The starting design is a 78-residue helical minibinder that rests its second and third helices against the target, the protein archease.

Target sequence: MKGFEFFDVTADAGFWAYGHDLEEVFENAALAMFEVMTDTSLVEAAEERRVEITSEDRVSLLYDWLDELLFIHDTEFILFSKFKVKIDEKDDGLHLTGTAMGEEIKEGHERRDEVKAVTFHMMEILDEDGLIKARVILDL

Starting design: DKLEEAVSEVNELLDEAKEAISKVKTEKAAMDIKEAYVKKVKAILEANQDMSKADLKELKQVIRDFVRQLRDLVKLKR

All structures and binding effects described here come from computation rather than measurement.

On the binder's second helix, E35, V38 and K39 gather around target F77, with V38 also touching T75, while K42 forms a salt bridge to target E76. Binder L45 joins K60, I63 and R64 of the third helix around target F71. That helix also faces acidic target residues: binder K60 pairs with E68, R64 with D74, R71 with D74 and E114, and K75 with E114. Binder V67 lies against target D74, and binder R68 against target K116.

Every substitution is in the binder. Each variant is compared with the working design, meaning the best so far, which at first is the starting design.

After V to S at position 38, K to Q at position 42 and K to H at position 60, how well does this binder bind?

Result: Probably far less well than before. The original side chains supply packing against target T75, F77 and F71 and salt bridges to E76 and E68, whereas the variant cannot be placed reliably on the target. Losing nonpolar surface and positive charge may both matter, but no single substitution can be blamed.

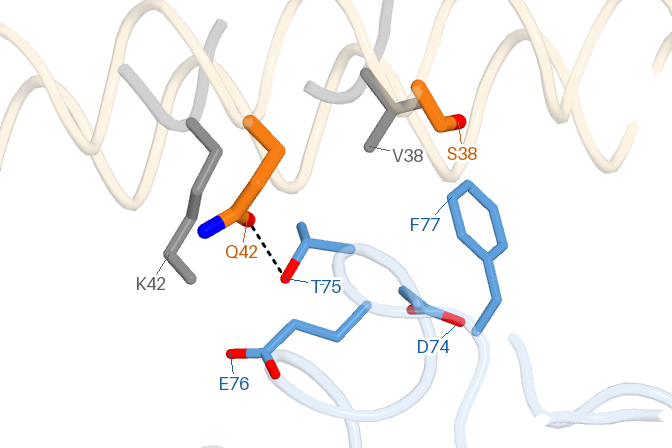
V to S at position 38 and K to Q at position 42 near target D74, T75, E76 and F77, with old side chains in gray, new ones in orange and target residues in blue. Here and below, any dashes link polar atoms that lie close in one sampled model; the description keeps to bonds found in a majority of the models.

Does K to L at position 39 favour or disfavour binding to the target?

Result: It is predicted to disfavour binding, so K39 stays. Both side chains lie against target F77, and the contacts do not explain the difference.

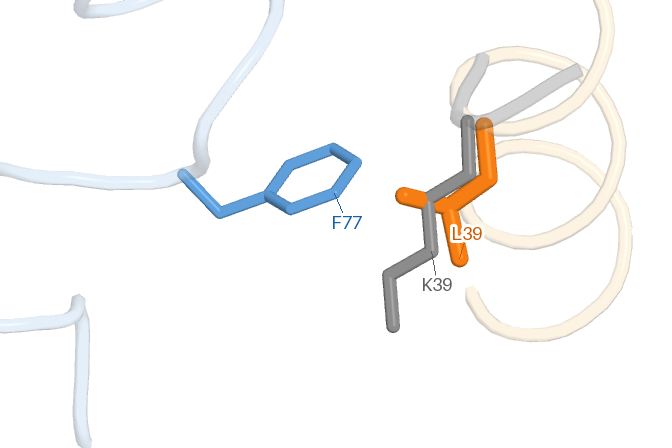
K to L at position 39, beside target F77.

Does R to I at position 64 weaken the interaction between the binder and the target?

Result: Yes, the predicted interaction is much weaker. Binder R64 touches target L70 and F71, pairs with D74 and hydrogen-bonds to the backbone of K116. Isoleucine is short, branched and unable to make those polar contacts, which may be why the variant has no dependable binding position.

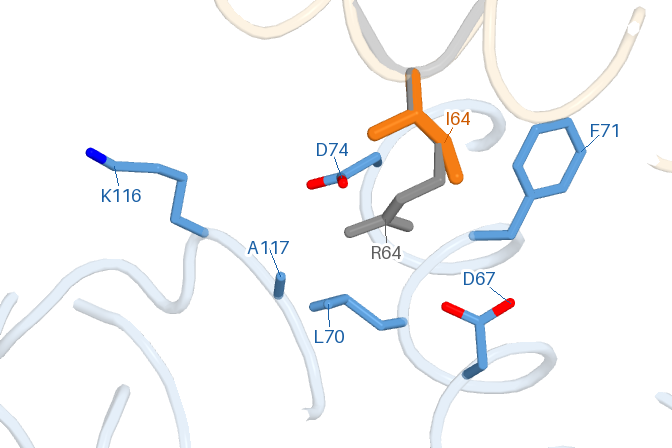
R to I at position 64, overlaid on the earlier design's pose, with target D67, L70, F71, D74 and K116.

Would K to Y at position 60 be a step backward for this binder?

Result: Yes, computed binding worsens sharply. Lysine lays its hydrocarbon stem against target F71 and offers its charged tip to target E68. With tyrosine, the binder's placement becomes uncertain. Plausibly the neutral, rigid ring both forfeits the salt bridge and fits poorly.

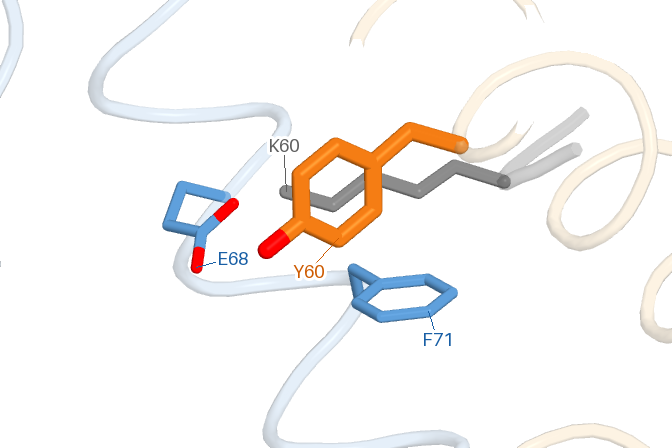
K to Y at position 60, beside target E68 and F71.

Does K to H at position 42 strengthen how the binder holds onto the target?

Result: Yes, it is predicted to strengthen binding, and H42 enters the working design. Lysine's salt bridge to target E76 gives way to a hydrogen bond, and the histidine sits against both T75 and E76. The compact ring seems to add close packing from the second helix while preserving a polar link.

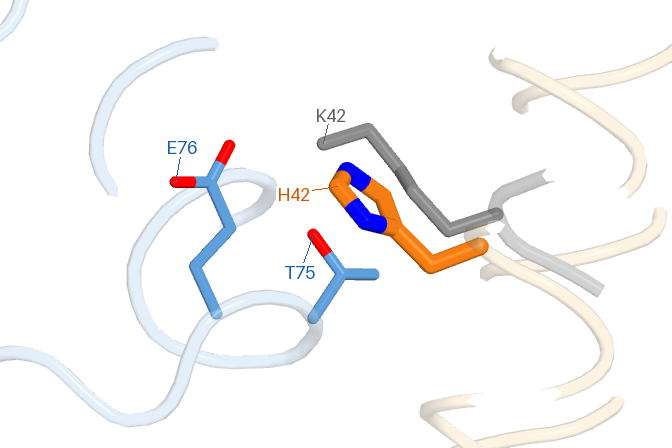
K to H at position 42, beside target T75 and E76.

After K to R at position 39, H to K at position 42 and K to R at position 60, how well does this binder bind?

Result: Probably about as well as before, so the working design is unchanged. Binder R39 still meets target F77. Binder K42 restores the salt bridge to E76 and touches F71 and T75, while binder R60 keeps its contacts with E68 and F71 and also pairs with D67. Since histidine alone outperforms lysine at position 42, the arginines may be offsetting a loss there.

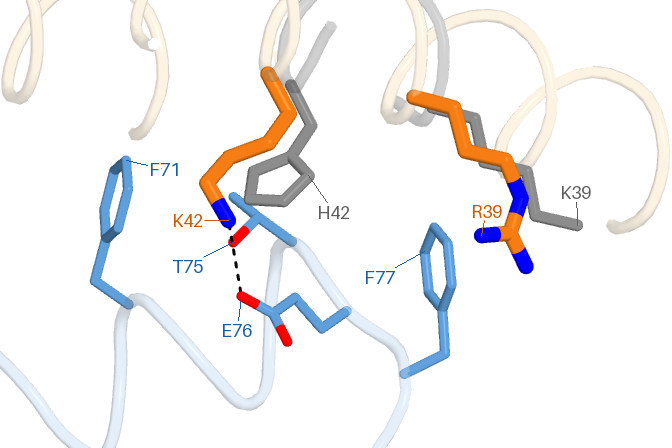
H to K at position 42 and K to R at position 39, with target F71, T75, E76 and F77.

Is binding favoured or disfavoured by V to A at position 38?

Result: It is strongly disfavoured in the prediction, and V38 stays. Valine reaches target T75 and F77, but alanine reaches only F77. Elsewhere, binder R71 gains a hydrogen bond to the target V115 backbone and binder D72 pairs with K116, while binder K75 loses E114. The likely cost is a gap left by trimming away valine's methyl groups.

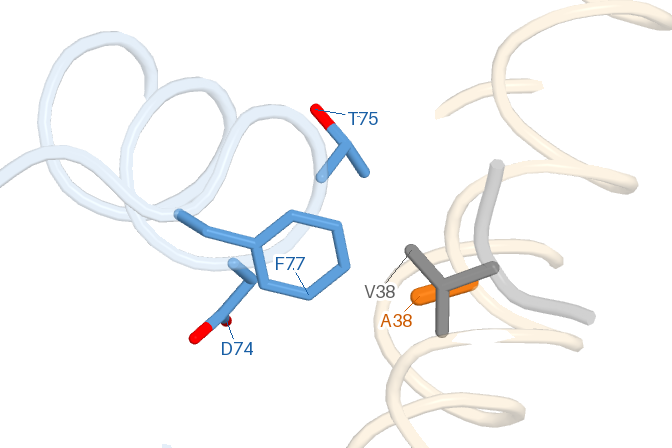
V to A at position 38, near target D74, T75 and F77.

Does R to F at position 64 weaken the interaction?

Result: Yes, it weakens the modelled interaction and is set aside. In the current working design, binder R64 pairs with target D67 and touches F71. Phenylalanine spreads across D67, L70 and F71, but in this setting the broader packing apparently does not repay the lost salt bridge.

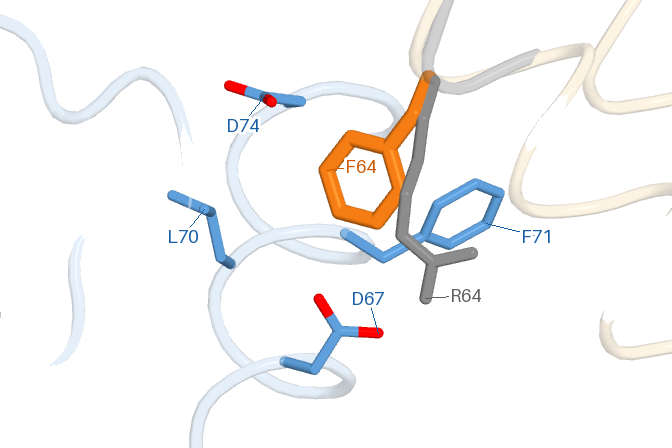
R to F at position 64, with target D67, L70, F71 and D74.

Would K to N at position 60, I to R at position 63 and R to M at position 64 together be a step backward?

Result: Yes, binding is expected to be far worse. All three original side chains contact target F71, and K60 and R64 also pair with target E68 and D67, respectively. No trustworthy arrangement of the complex emerges for the variant. Removing salt bridges while putting a charge in place of nonpolar I63 probably disrupts this patch, though the effects cannot be separated.

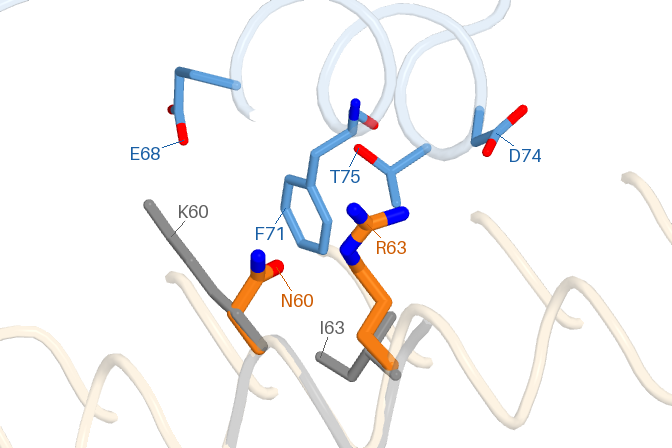
K to N at position 60 and I to R at position 63, overlaid on the earlier design's pose, with target E68, F71, D74 and T75.

Does S to R at position 8 strengthen the binder's hold?

Result: No, predicted binding stays roughly where it was, and S8 is kept. This position lies on the first helix, where neither serine nor arginine makes a lasting contact with the target, so the added charge presumably has no partner there.

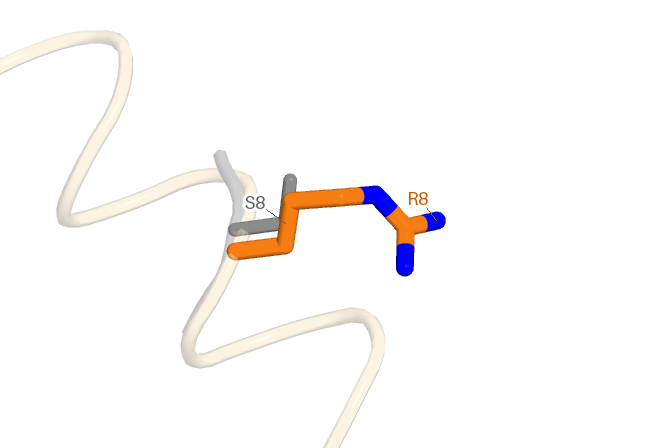
S to R at position 8, with no target residue near enough to be drawn.

After K to F at position 60, how well does this binder bind?

Result: Probably much less well. Binder K60 contacts target E68 and F71, whereas the phenylalanine variant has no clearly defined position on the target. As with tyrosine, an aromatic ring appears to be a poor replacement for a flexible, positively charged side chain, even next to an aromatic target residue.

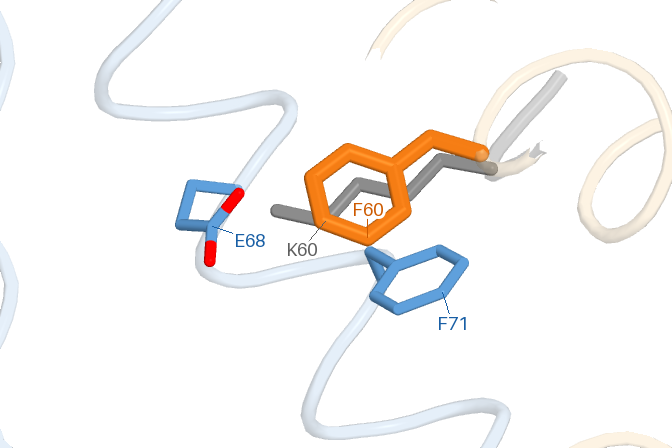
K to F at position 60, beside target E68 and F71.

Does L to E at position 45 favour or disfavour binding?

Result: It disfavours computed binding and is not kept. Leucine and glutamate both reach target F71 from the second helix. The difference is probably chemical, since a carboxylate is costly to withdraw from water and suits a nonpolar ring less well.

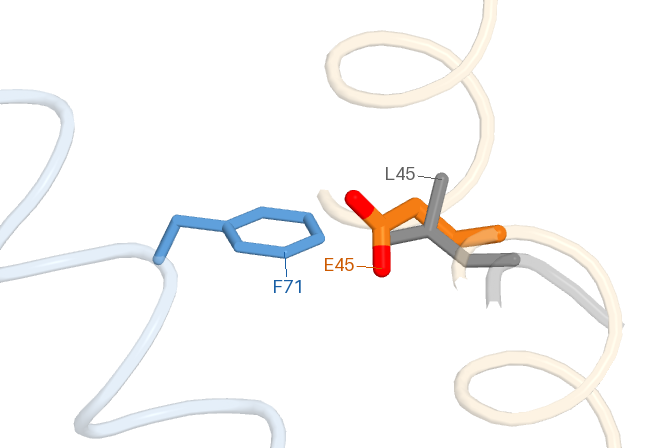
L to E at position 45, beside target F71.

Does R to K at position 71 weaken the interaction between the binder and the target?

Result: No, the predicted interaction tightens greatly, and K71 joins the working design. Arginine forms salt bridges with target D74 and E114. Lysine keeps the bridge to D74, rests against E114 without pairing with it, and hydrogen-bonds to the V115 backbone.

Elsewhere, binder K34 takes over from binder K75 in pairing with target E114, binder D72 pairs with target K116, and binder R64 adds packing against target D67. The slimmer side chain may let the surrounding interface settle into a better fit.

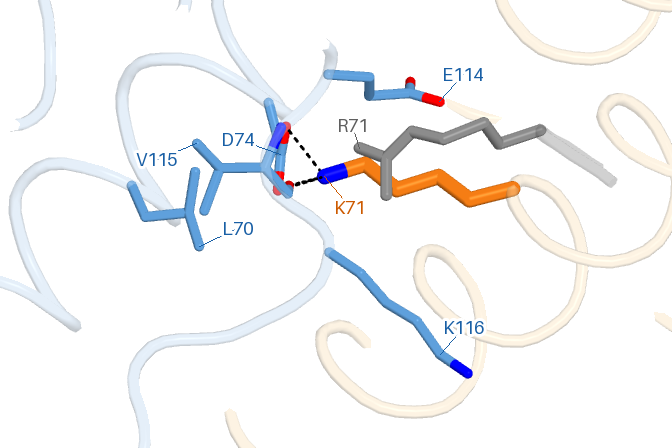
R to K at position 71, with target L70, D74, E114, V115 and K116.

Would L to W at position 45, R to F at position 64 and R to N at position 68 be a step backward for this binder?

Result: No, they are a predicted step forward, and all three are carried into the working design. Binder W45 offers target F71 a broader surface than leucine. Binder F64 gives up the salt bridge to target D67 but covers D67, L70 and F71. Binder N68 stays against target K116 and adds a hydrogen bond to its backbone. Meanwhile binder K60 gains a salt bridge to D67, binder K34 loses E114, and binder K75 loses a hydrogen bond to the target L140 backbone.

F64 alone is unfavourable in an earlier working design, so its value may depend on its neighbours, or the other substitutions may outweigh its cost.

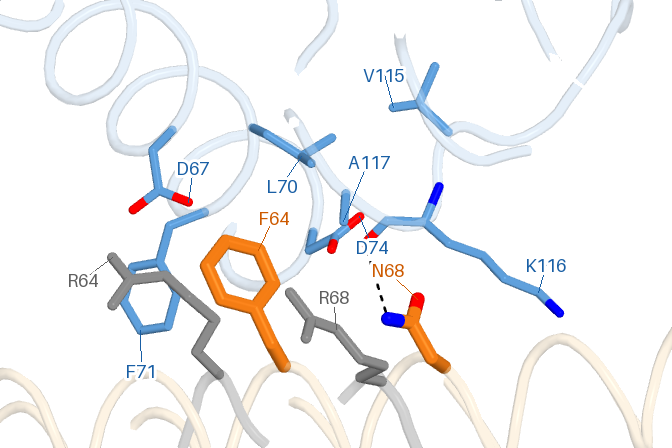
R to F at position 64 and R to N at position 68, with target D67, L70, F71, D74, V115 and K116.

Do K to R at position 39, F to V at position 64 and N to L at position 68 strengthen how the binder holds on?

Result: No, modelled binding gets weaker, and the variant is dropped. Binder R39 keeps the contact with target F77, but V64 retains only F71, losing D67 and L70. Binder L68 touches target K116, yet its side chain cannot hydrogen-bond to the backbone. Either loss could contribute to the decline.

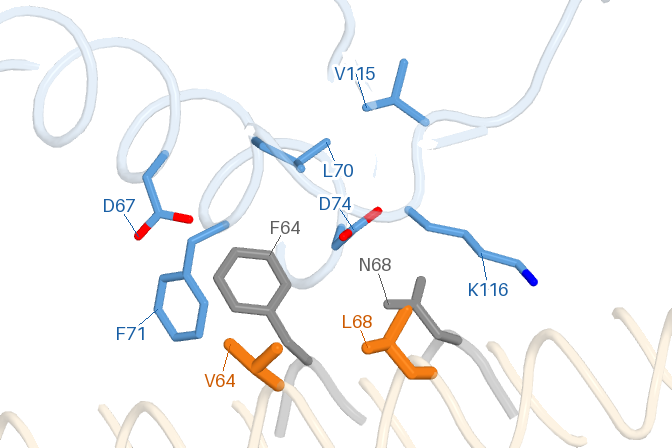
F to V at position 64 and N to L at position 68, with target D67, L70, F71 and K116.

After E to K at position 35, how well does this binder bind?

Result: Probably about as well as before, so E35 remains. Either side chain leans on target F77, although binder M31 loses its contact with target R111 in the variant. Tolerance of a charge reversal suggests that the stem matters more here than the tip.

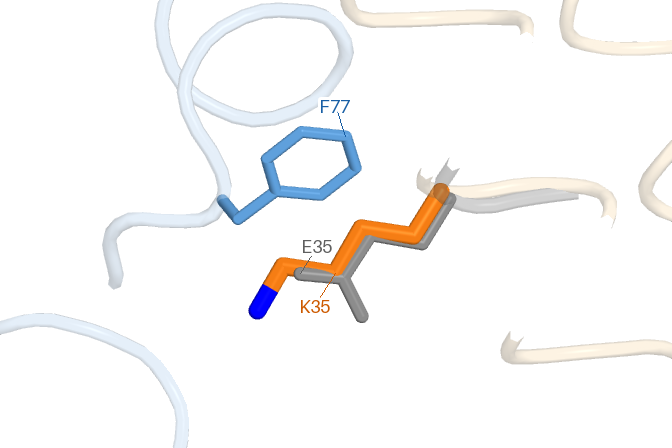
E to K at position 35, beside target F77.

Do K to R at position 39, H to K at position 42 and F to M at position 66 favour or disfavour binding?

Result: They are predicted to do neither, and the working design stands. Position 39 still meets target F77. Binder H42, which by now simply packs against target T75 and E76, gives way to a lysine that touches and hydrogen-bonds to T75 and pairs with E76, perhaps an even trade. Neither residue at position 66 engages the target consistently.

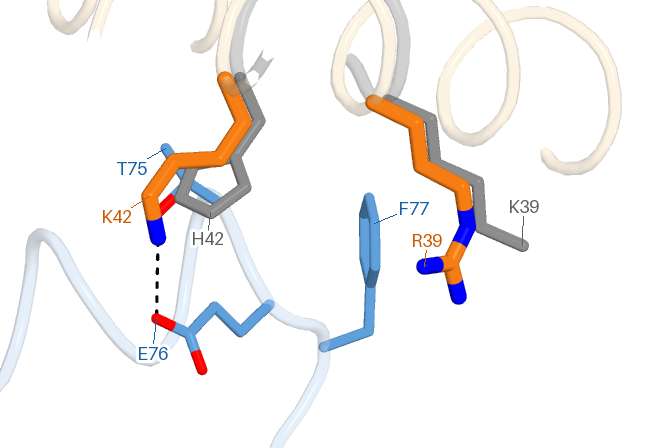
H to K at position 42 and K to R at position 39, with target T75, E76 and F77.

The best design overall carries H42, W45, F64, N68 and K71. It is predicted to bind far better than the starting design, and its interface is modelled with confidence.

Final sequence: DKLEEAVSEVNELLDEAKEAISKVKTEKAAMDIKEAYVKKVHAIWEANQDMSKADLKELKQVIFDFVNQLKDLVKLKR

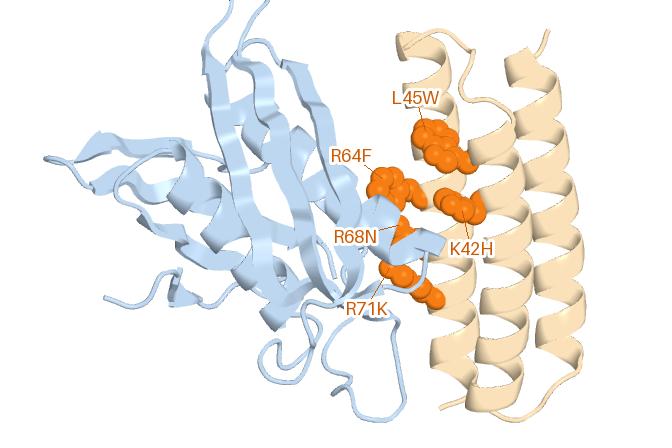
The whole final complex, with the target in pale blue, the binder in pale orange and side chains that differ from the start as orange spheres.

For this target, the predictions favour a binder that covers F71 and F77 and meets the nearby acidic residues with well-placed positive charges. Around target F71, the preferred set is nonpolar W45, I63 and F64, although W45 and F64 are supported only in combination with N68, whose amide reaches the target K116 backbone. Binder position 60 calls for a long, positive side chain that touches F71 and reaches target D67 and E68. At binder position 71, lysine is strongly preferred to arginine, linking target D74 and the V115 backbone.

Near target F77, the predictions favour valine at position 38, large enough to reach T75 as well, and lysine at position 39. Histidine at position 42 suits target T75 and E76, though lysine does comparably in combinations that include R39. Positions 8 and 35 tolerate the charge changes tried.

The predictions argue against shrinking V38, and against leucine at position 39, glutamate at position 45, an aromatic ring at position 60 or a short, branched side chain at position 64.